Mutating a minibinder against glycine cleavage system H protein

The target is the H protein of the glycine cleavage system from Penicillium, or possibly one domain of it. The binder has 82 residues and meets it with two helices. Nothing here was measured experimentally: structures and binding effects alike are computational predictions.

Target sequence: MSAVARSIRPFASRALAQKPLASACRAAPAFRFPRGTRSFSQSPLAQVKKYTESHEWIELAEGSNTAKIGITEYAAKSLGDVVFVELPEVDLEVSAGEPVGAVESVKSASDVLSPVAGKVIRGNSILEDTAKTINASPEGEGWIAEIEVADAAELNDLLDEAAYNATIDH

Starting binder: GIRRIIRILERIAKILKRMIYAVLREIYRTRRAIKRNAAAGNYREARRLQRELEALQRLKKELKKILIETHQMILALERILQ

Folding the sequences together gives this model.
């Protein structure tokens, strides 16, 4: 009884009661935040992949404001074999709905519209040599543009996968 | 034969893609130059550059058209080989 009470009382009366969060956040924010960040890592921003009605996807990199943009598998199948990709100009600033690139096939052509406002970091240069990567992996290696997102909250206005799939069923 | 024609068309397509990317780089360079000249009050130069930009955009469009037609020919010849 006294040994258990002694252990708990000294620890509880000095460390947790005084400055558990303010002081510990500065000195050890990384140590404390990993446990608290389980909720954070499950937030929409940590696992955010969103879609547009014009068949673009955007995926926000975990822990950053950097996102990749491409066309959906549905759009890639509709286009057929891609023969040319117009990559974005680096440092281009776009609003939501403005083009960041274009995809050309023998069958048709489509602009790639940015789902959100941002600034282009780079285009996927592998597509200059191997445009068919879009057909093989449109939502993976076939990403077209990487942007720095102006406001990550804009992704909340976009379609999740279930909502997007509902738009292409017809 | 047909397979040699396909190889020639594939080389032409590769050259066309390189040309289109070169034109795109010139388009982007020209757009930046227009912005700089307009900001500096050099409106005559900006207008000249705008005409150059429009010519580059037309060239890009024509090169893309030829690239698409080249790929259409490759697909048609591949169908004959089957």
């Amino acid at each position: 009884m006294s040994a258990v009470a002694r252990s708990i009382r000294p620890f509880a009366s000095r460390a947790l009661a005084q400055k558990p969060l303010a002081s510990a956040c500065r000195a050890a924010p990384a140590f404390r935040f990993p446990r608290g960040t389980r909720s954070f890592s499950q937030s929409p921003l940590a696992q955010v992949k969103k879609y547009t009605e014009s068949h673009e996807w955007i995926e926000l990199a975990e822990g950053s404001n950097t996102a990749k943009i491409g066309i959906t598998e549905y759009a890639a199948k509709s286009l057929g074999d891609v023969v040319f990709v117009e990559l974005p100009e680096v440092d281009l600033e776009v609003s939501a709905g403005e083009p960041v690139g274009a995809v050309e096939s023998v069958k048709s052509a489509s602009d790639v519209l940015s789902p959100v406002a941002g600034k282009v970091i780079r285009g996927n240069s592998i597509l200059e040599d191997t445009a068919k990567t879009i057909n093989a992996s449109p939502e993976g290696e076939g990403w077209i543009a990487e942007i720095e997102v102006a406001d990550a909250a804009e992704l909340n206005d976009l379609l999740d996968e279930a909502a997007y799939n509902a738009t292409i069923d017809h | 034969g047909i397979r040699r024609i396909i190889r020639i068309l594939e080389r032409i397509a590769k050259i066309l893609k390189r040309m289109i990317y070169a034109v795109l780089r010139e388009i982007y360079r020209t757009r930046r130059a227009i912005k700089r000249n307009a900001a500096a009050g050099n409106y005559r130069e900006a207008r000249r550059l705008q005409r150059e930009l429009e010519a580059l955009q037309r060239l890009k469009k024509e090169l893309k058209k030829i690239l698409i037609e080249t790929h259409q020919m490759i697909l048609a010849l591949e169908r004959i080989l089957q």

The target's site includes strand residues Val83, Phe84, Val85, Glu86 and Glu104, loop residues Leu87, Pro88, Glu89, Ser105 and Val106, and helical residues Leu127, Glu128 and Asp129. Below, residues numbered above 82 are the target's and all others are the binder's. Each trial mutates the best design so far and is compared with it.

Problem 1. I'm curious whether p.Leu24Arg with p.Leu67Trp leaves the target bound more firmly in the prediction.

Solution. No, far less firmly, so the starting design stays. Leu24 in helix 1 lay against the target's Glu86, and Leu67 in helix 2 against Phe84. The variant cannot be placed reliably on the target. Larger side chains may crowd the interface, but neither mutation can be blamed alone.

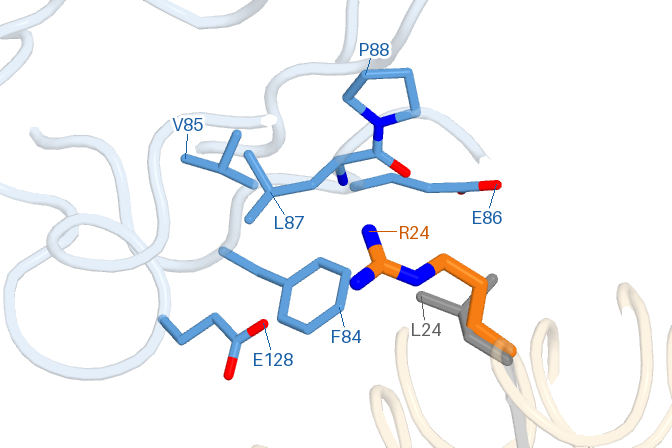
Close-up of p.Leu24Arg laid onto the earlier pose near Phe84 and Glu86, with the old side chain gray, the new one orange and target residues blue. Throughout, dashed lines are the polar contacts of just the one model drawn; the text follows the consensus of the predictions, so the two can differ.

Problem 2. Hypothetically, would p.Lys64Gly make predicted binding worse or better?

Solution. Much worse, and it is dropped. Lys64 in helix 2 rested against the target's Phe84 and formed salt bridges with Glu86 and Glu104. With glycine, no dependable binding position emerges. Losing the positive charge is a likely cause, and glycine may also loosen the helix.

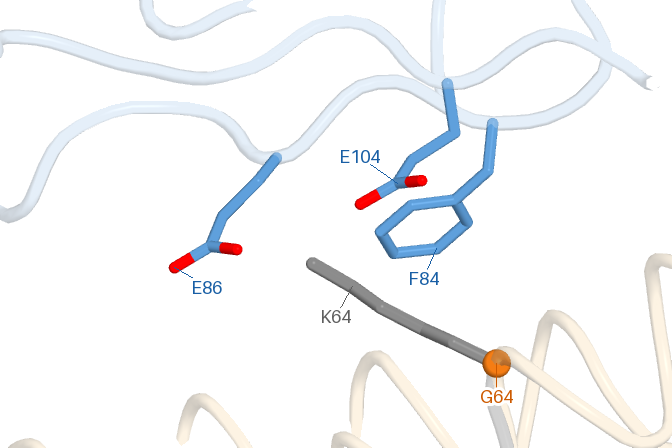
Close-up of p.Lys64Gly laid onto the earlier pose, with target Phe84, Glu86 and Glu104.

Problem 3. Could you tell me whether p.Tyr28Arg improves predicted affinity?

Solution. No, it drops, and tyrosine stays. Tyr28 in helix 1 hydrogen-bonded to the target's Leu87 backbone and lay against Pro88 and Glu89. Arginine keeps only the Glu89 contact, although Lys17 gains a hydrogen bond to the Asp129 backbone. A flat ring seems to suit this loop better than a flexible chain.

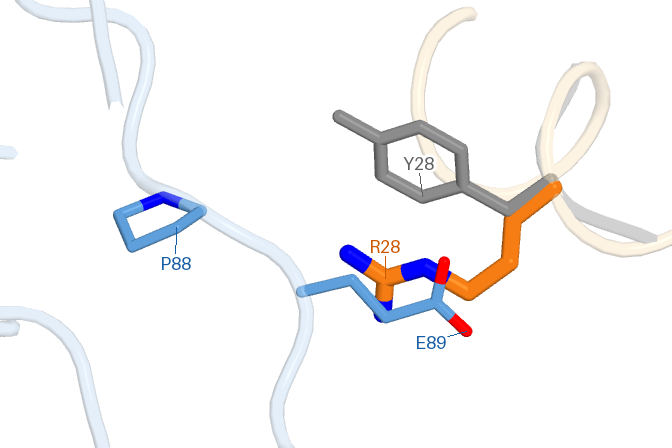
Close-up of p.Tyr28Arg with target Pro88 and Glu89, the old binder laid onto the new pose.

Problem 4. If p.Arg31Asn and p.Lys64Asn went into the binder, would the modelled complex be more or less stable?

Solution. Far less stable, and both are discarded. Arg31 in helix 1 only grazed the target's Glu89, whereas Lys64 paired with Glu86 and Glu104. The variant's placement is uncertain. Given trial 2, losing the lysine could be explanation enough, though the mutations are not separated here.

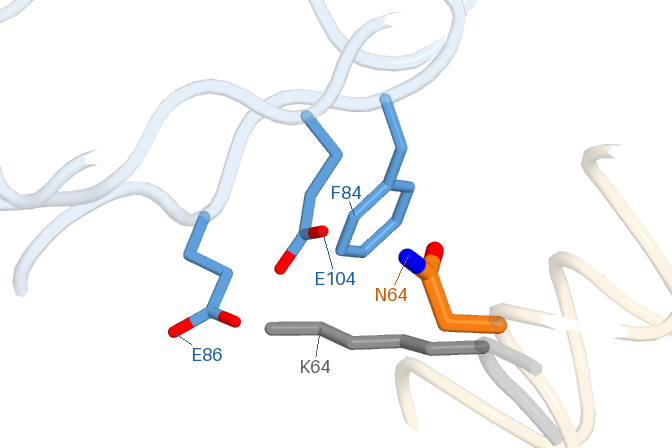
Close-up of p.Lys64Asn with target Phe84, Glu86 and Glu104.

Problem 5. Tag the predicted binding of the p.Gly1Ser and p.Glu69Arg variant as better, worse or a tie.

Solution. A tie, so neither is kept. Position 1, at the binder's tip, and position 69, in helix 2, have no lasting contact with the target before or after. Elsewhere, Lys17 gains a hydrogen bond to the Asp129 backbone and Leu75 leaves Val106, to no evident net effect.

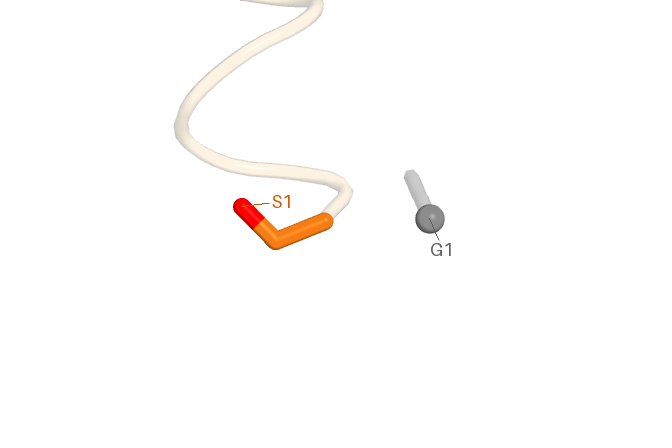
Close-up of p.Gly1Ser, with no target residue near enough to draw.

Problem 6. Is the p.Lys60His variant expected to bind the target worse?

Solution. Yes, much worse, and lysine stays. In helix 2, a salt bridge to the target's Glu86 becomes a hydrogen bond. Histidine is shorter and usually neutral, so this acidic residue appears to need a full positive charge opposite it.

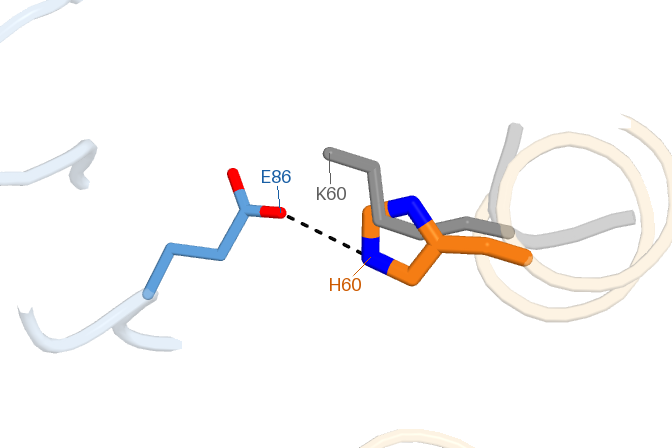
Close-up of p.Lys60His with target Glu86.

Problem 7. I'd appreciate your insight: does p.Tyr28Arg with p.Thr70Val hold the target more firmly in the model?

Solution. No, less firmly, and the pair is dropped. Position 70 in helix 2 stays clear of the target. This time Arg28 keeps the hydrogen bond to the Leu87 backbone as well as the Glu89 contact. Both arginine variants lose Pro88, which suggests that the ring's fit against proline matters.

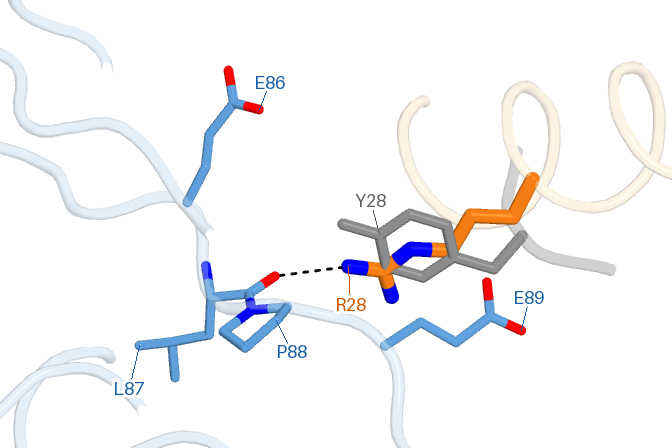
Close-up of p.Tyr28Arg with target Glu86, Leu87, Pro88 and Glu89.

Problem 8. Would p.Ile20Arg with p.Leu75Gln make the binder's predicted binding worse or better?

Solution. Better, and this becomes the best design so far. In helix 1, Arg20 keeps isoleucine's contact with the target's Phe84 and adds a salt bridge to Glu104. In helix 2, Gln75 meets Val106 as leucine did. Elsewhere, Lys17 bonds to the Asp129 backbone, Tyr21 reaches Leu87 and Arg25 pairs with Glu128, while Lys64 gives up Phe84 and Glu86. Arginine's long stem and charged tip plausibly suit an aromatic ring beside an acid, but this trial cannot divide the credit.

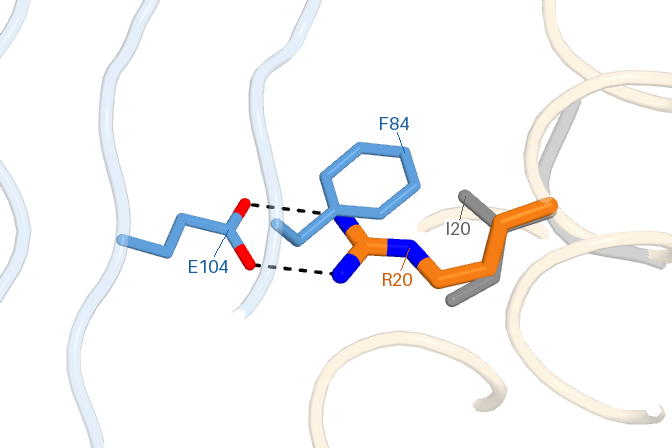
Close-up of p.Ile20Arg with target Phe84 and Glu104.

Problem 9. I'd be obliged to know whether p.Lys17Asn with p.Arg31Pro improves computed affinity.

Solution. No, it falls steeply, and both are discarded. Lys17 in helix 1 lay along the target's Phe84 and hydrogen-bonded to the Glu128 and Asp129 backbone. The shorter asparagine only brushes Val83, Phe84 and Glu128. Pro31 loses the salt bridge that Arg31 had by now made with Glu89, and may distort the helix. Tyr28 also lets go of Leu87 and Pro88, although Leu24 gains Phe84. Either mutation could be responsible.

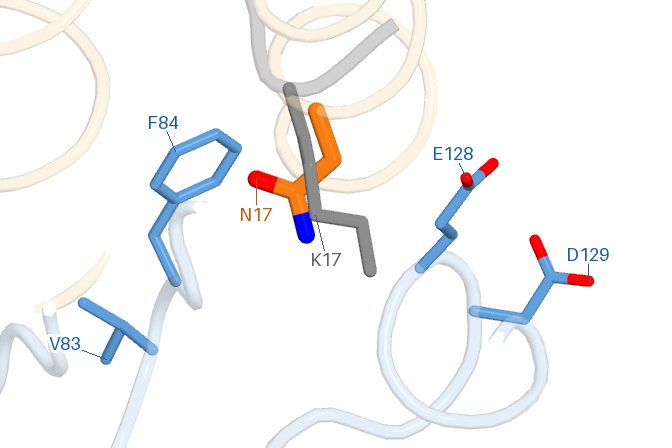
Close-up of p.Lys17Asn with target Val83, Phe84, Glu128 and Asp129.

Problem 10. With p.Leu67Val and p.Gln72Leu, would the predicted complex be more or less stable?

Solution. Less stable, so neither is kept. In helix 2, Leu72 touches the target's Val106 just as glutamine did, but Val67 no longer reaches Phe84. That lost hydrophobic contact is the likelier cause, though it is not tested alone.

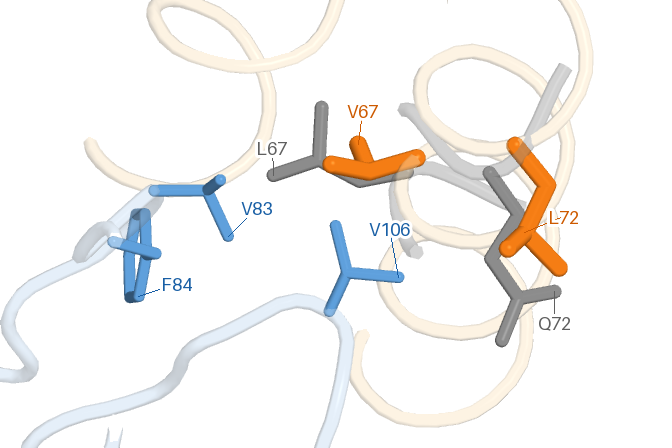
Close-up of p.Gln72Leu and p.Leu67Val with target Val83, Phe84 and Val106.

Problem 11. Label p.Ala46Val better, worse or tied for predicted binding.

Solution. Tied, and alanine stays. Neither residue at this helix 2 position engages the target. The binder shifts its placement and Leu24 gains contact with Phe84, without a clear benefit.

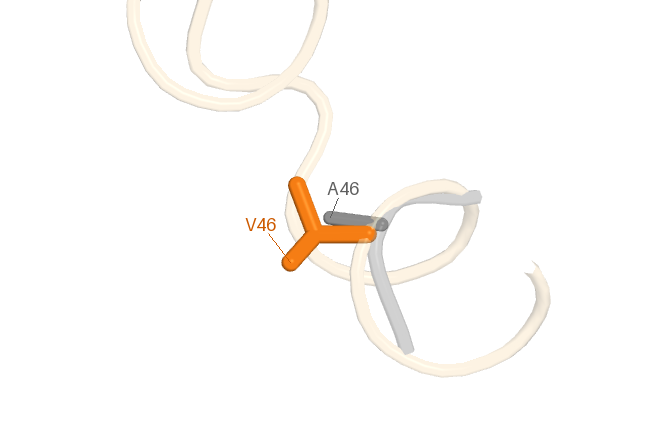
Close-up of p.Ala46Val, with no target residue close enough to show.

Problem 12. Is the variant with p.Tyr21Glu and p.Leu67Glu predicted to bind worse?

Solution. Yes, far worse, and it is set aside. Tyr21 in helix 1 touched the target's Phe84, Leu87 and Glu128 and hydrogen-bonded to the Val85 backbone, while Leu67 also met Phe84. No trustworthy arrangement is found for the variant. Together the mutations strip cover from Phe84 and bring negative charge to an acidic surface, and both effects probably hurt.

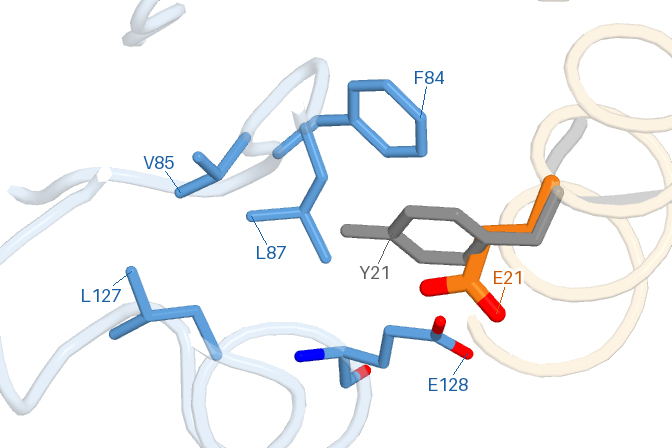
Close-up of p.Tyr21Glu laid onto the earlier pose, with target Phe84, Val85, Leu87, Leu127 and Glu128.

Problem 13. I wonder whether p.Leu67Phe leaves the target more firmly bound in the model.

Solution. Yes, more firmly, and it joins Arg20 and Gln75 in the best design so far. Leucine reached only the target's Phe84, whereas phenylalanine spans Val83 and Phe84. Leu24 now touches Phe84 too. The broader ring seems to cover this hydrophobic patch more fully, consistent with the smaller valine falling short.

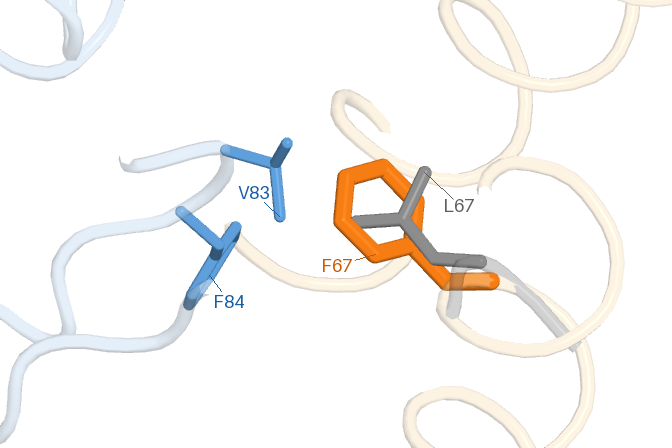
Close-up of p.Leu67Phe with target Val83 and Phe84.

Problem 14. Suppose p.Phe67Tyr is made: is predicted binding worse or better?

Solution. Neither, so phenylalanine stays. Tyrosine keeps the contacts with the target's Val83 and Phe84 and adds a hydrogen bond to the Val83 backbone. That bond may only repay the cost of taking a hydroxyl out of water, leaving the shared ring to do the work.

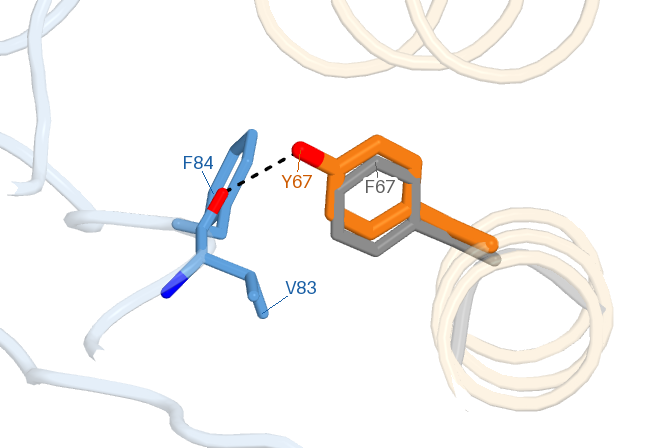
Close-up of p.Phe67Tyr with target Val83 and Phe84.

Problem 15. Please tell me whether p.Lys64Glu improves the expected affinity.

Solution. No, it drops sharply, and lysine stays. Lys64 lay against the target's Glu104 and formed a salt bridge with it. Glutamate makes no lasting contact, the binder shifts, and Tyr28 loses Pro88. Repulsion probably contributes, but the glycine and asparagine variants suggest that simply removing the positive side chain is costly.

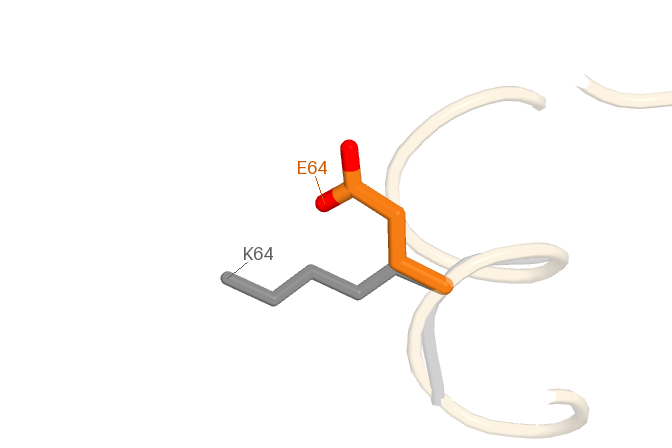
Close-up of p.Lys64Glu, the old binder laid onto the new pose, with no target residue near enough to draw.

Problem 16. If p.Gln75Gly went in, would the computed complex be more or less stable?

Solution. About equally stable, and glutamine stays. By now Gln75 only skims the target's Val106. Glycine loses that contact, and Leu24 comes away from Phe84. The side chain at position 75 appears to contribute little.

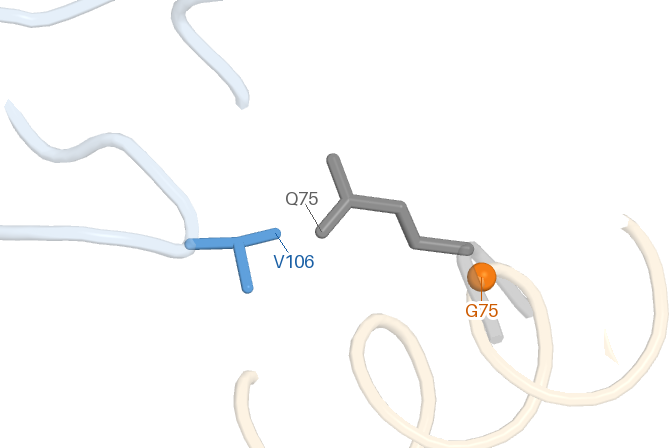
Close-up of p.Gln75Gly with target Val106.

Problem 17. Tag p.Arg20Ala as better, worse or a tie in predicted binding.

Solution. Worse, by a wide margin, so arginine stays. Alanine still touches the target's Phe84 but cannot pair with Glu104, and Leu24 loses Phe84. Lys64 regains Phe84 and Glu86, and Gln75 settles against Val106, without making up the loss. This isolates Arg20 as important and, with trial 16, suggests that it drove the gain in trial 8.

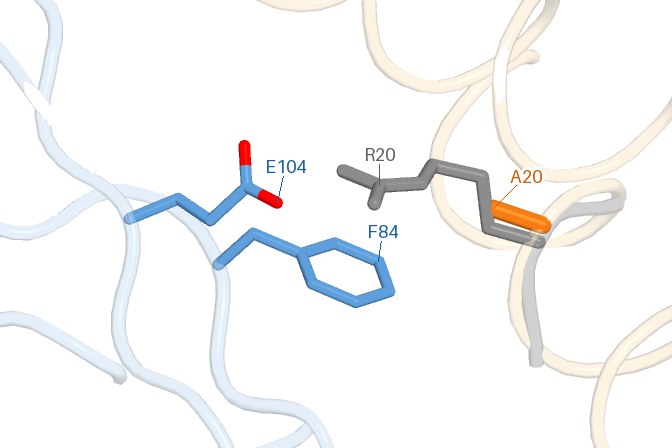
Close-up of p.Arg20Ala with target Phe84 and Glu104.

Problem 18. Is the p.His71Val variant going to bind worse, according to the prediction?

Solution. No, about equally, and histidine stays. His71 in helix 2 touched the target's Val83 and Val106. Valine keeps only Val106, and Phe67 loses its Phe84 contact. The contacts do not explain why these losses cost so little.

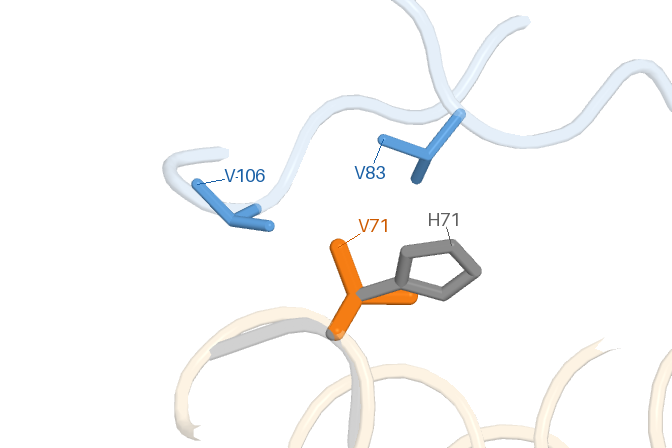
Close-up of p.His71Val with target Val83 and Val106, the old binder laid onto the new pose.

The best design overall comes from trial 13 and carries p.Ile20Arg, p.Leu67Phe and p.Leu75Gln. It is predicted to bind far better than the starting design, and its interface is modelled with confidence.

Final binder: GIRRIIRILERIAKILKRMRYAVLREIYRTRRAIKRNAAAGNYREARRLQRELEALQRLKKELKKIFIETHQMIQALERILQ

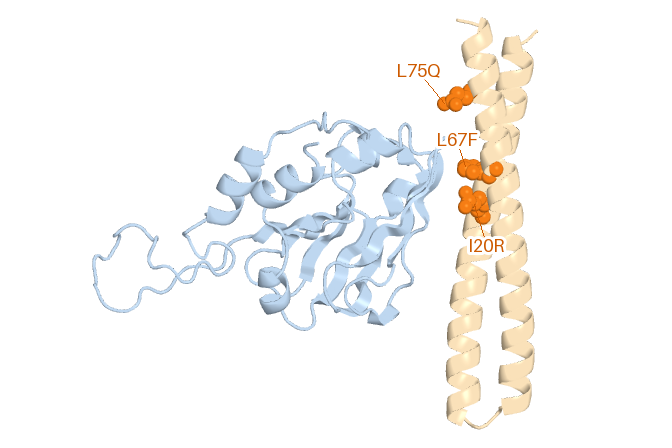
The whole final complex, with the target pale blue, the binder pale orange and side chains that differ from the start as orange spheres.

The predictions favor a binder that covers the target's Val83 and Phe84 and meets the surrounding glutamates with long, positive side chains. The clearest preferences are arginine at position 20, spanning Phe84 and Glu104, lysine at 60 for Glu86, and lysine at 64 for Glu104. Position 67 favors phenylalanine or tyrosine over the hydrophobic patch, and position 28 favors tyrosine over arginine against the Leu87 to Glu89 loop. The binder's Lys17, Tyr21 and Leu24 also surround Phe84, and Arg31 pairs with Glu89, but these were changed only in pairs, so their individual worth is less certain.

Positions 1, 46, 69, 71 and 75 tolerate the substitutions tried. The predictions argue against shortening, neutralizing or reversing the positive side chains at 20, 60 and 64. More tentatively, they disfavor acidic residues beside Phe84, a small side chain at 67, and proline within the first helix.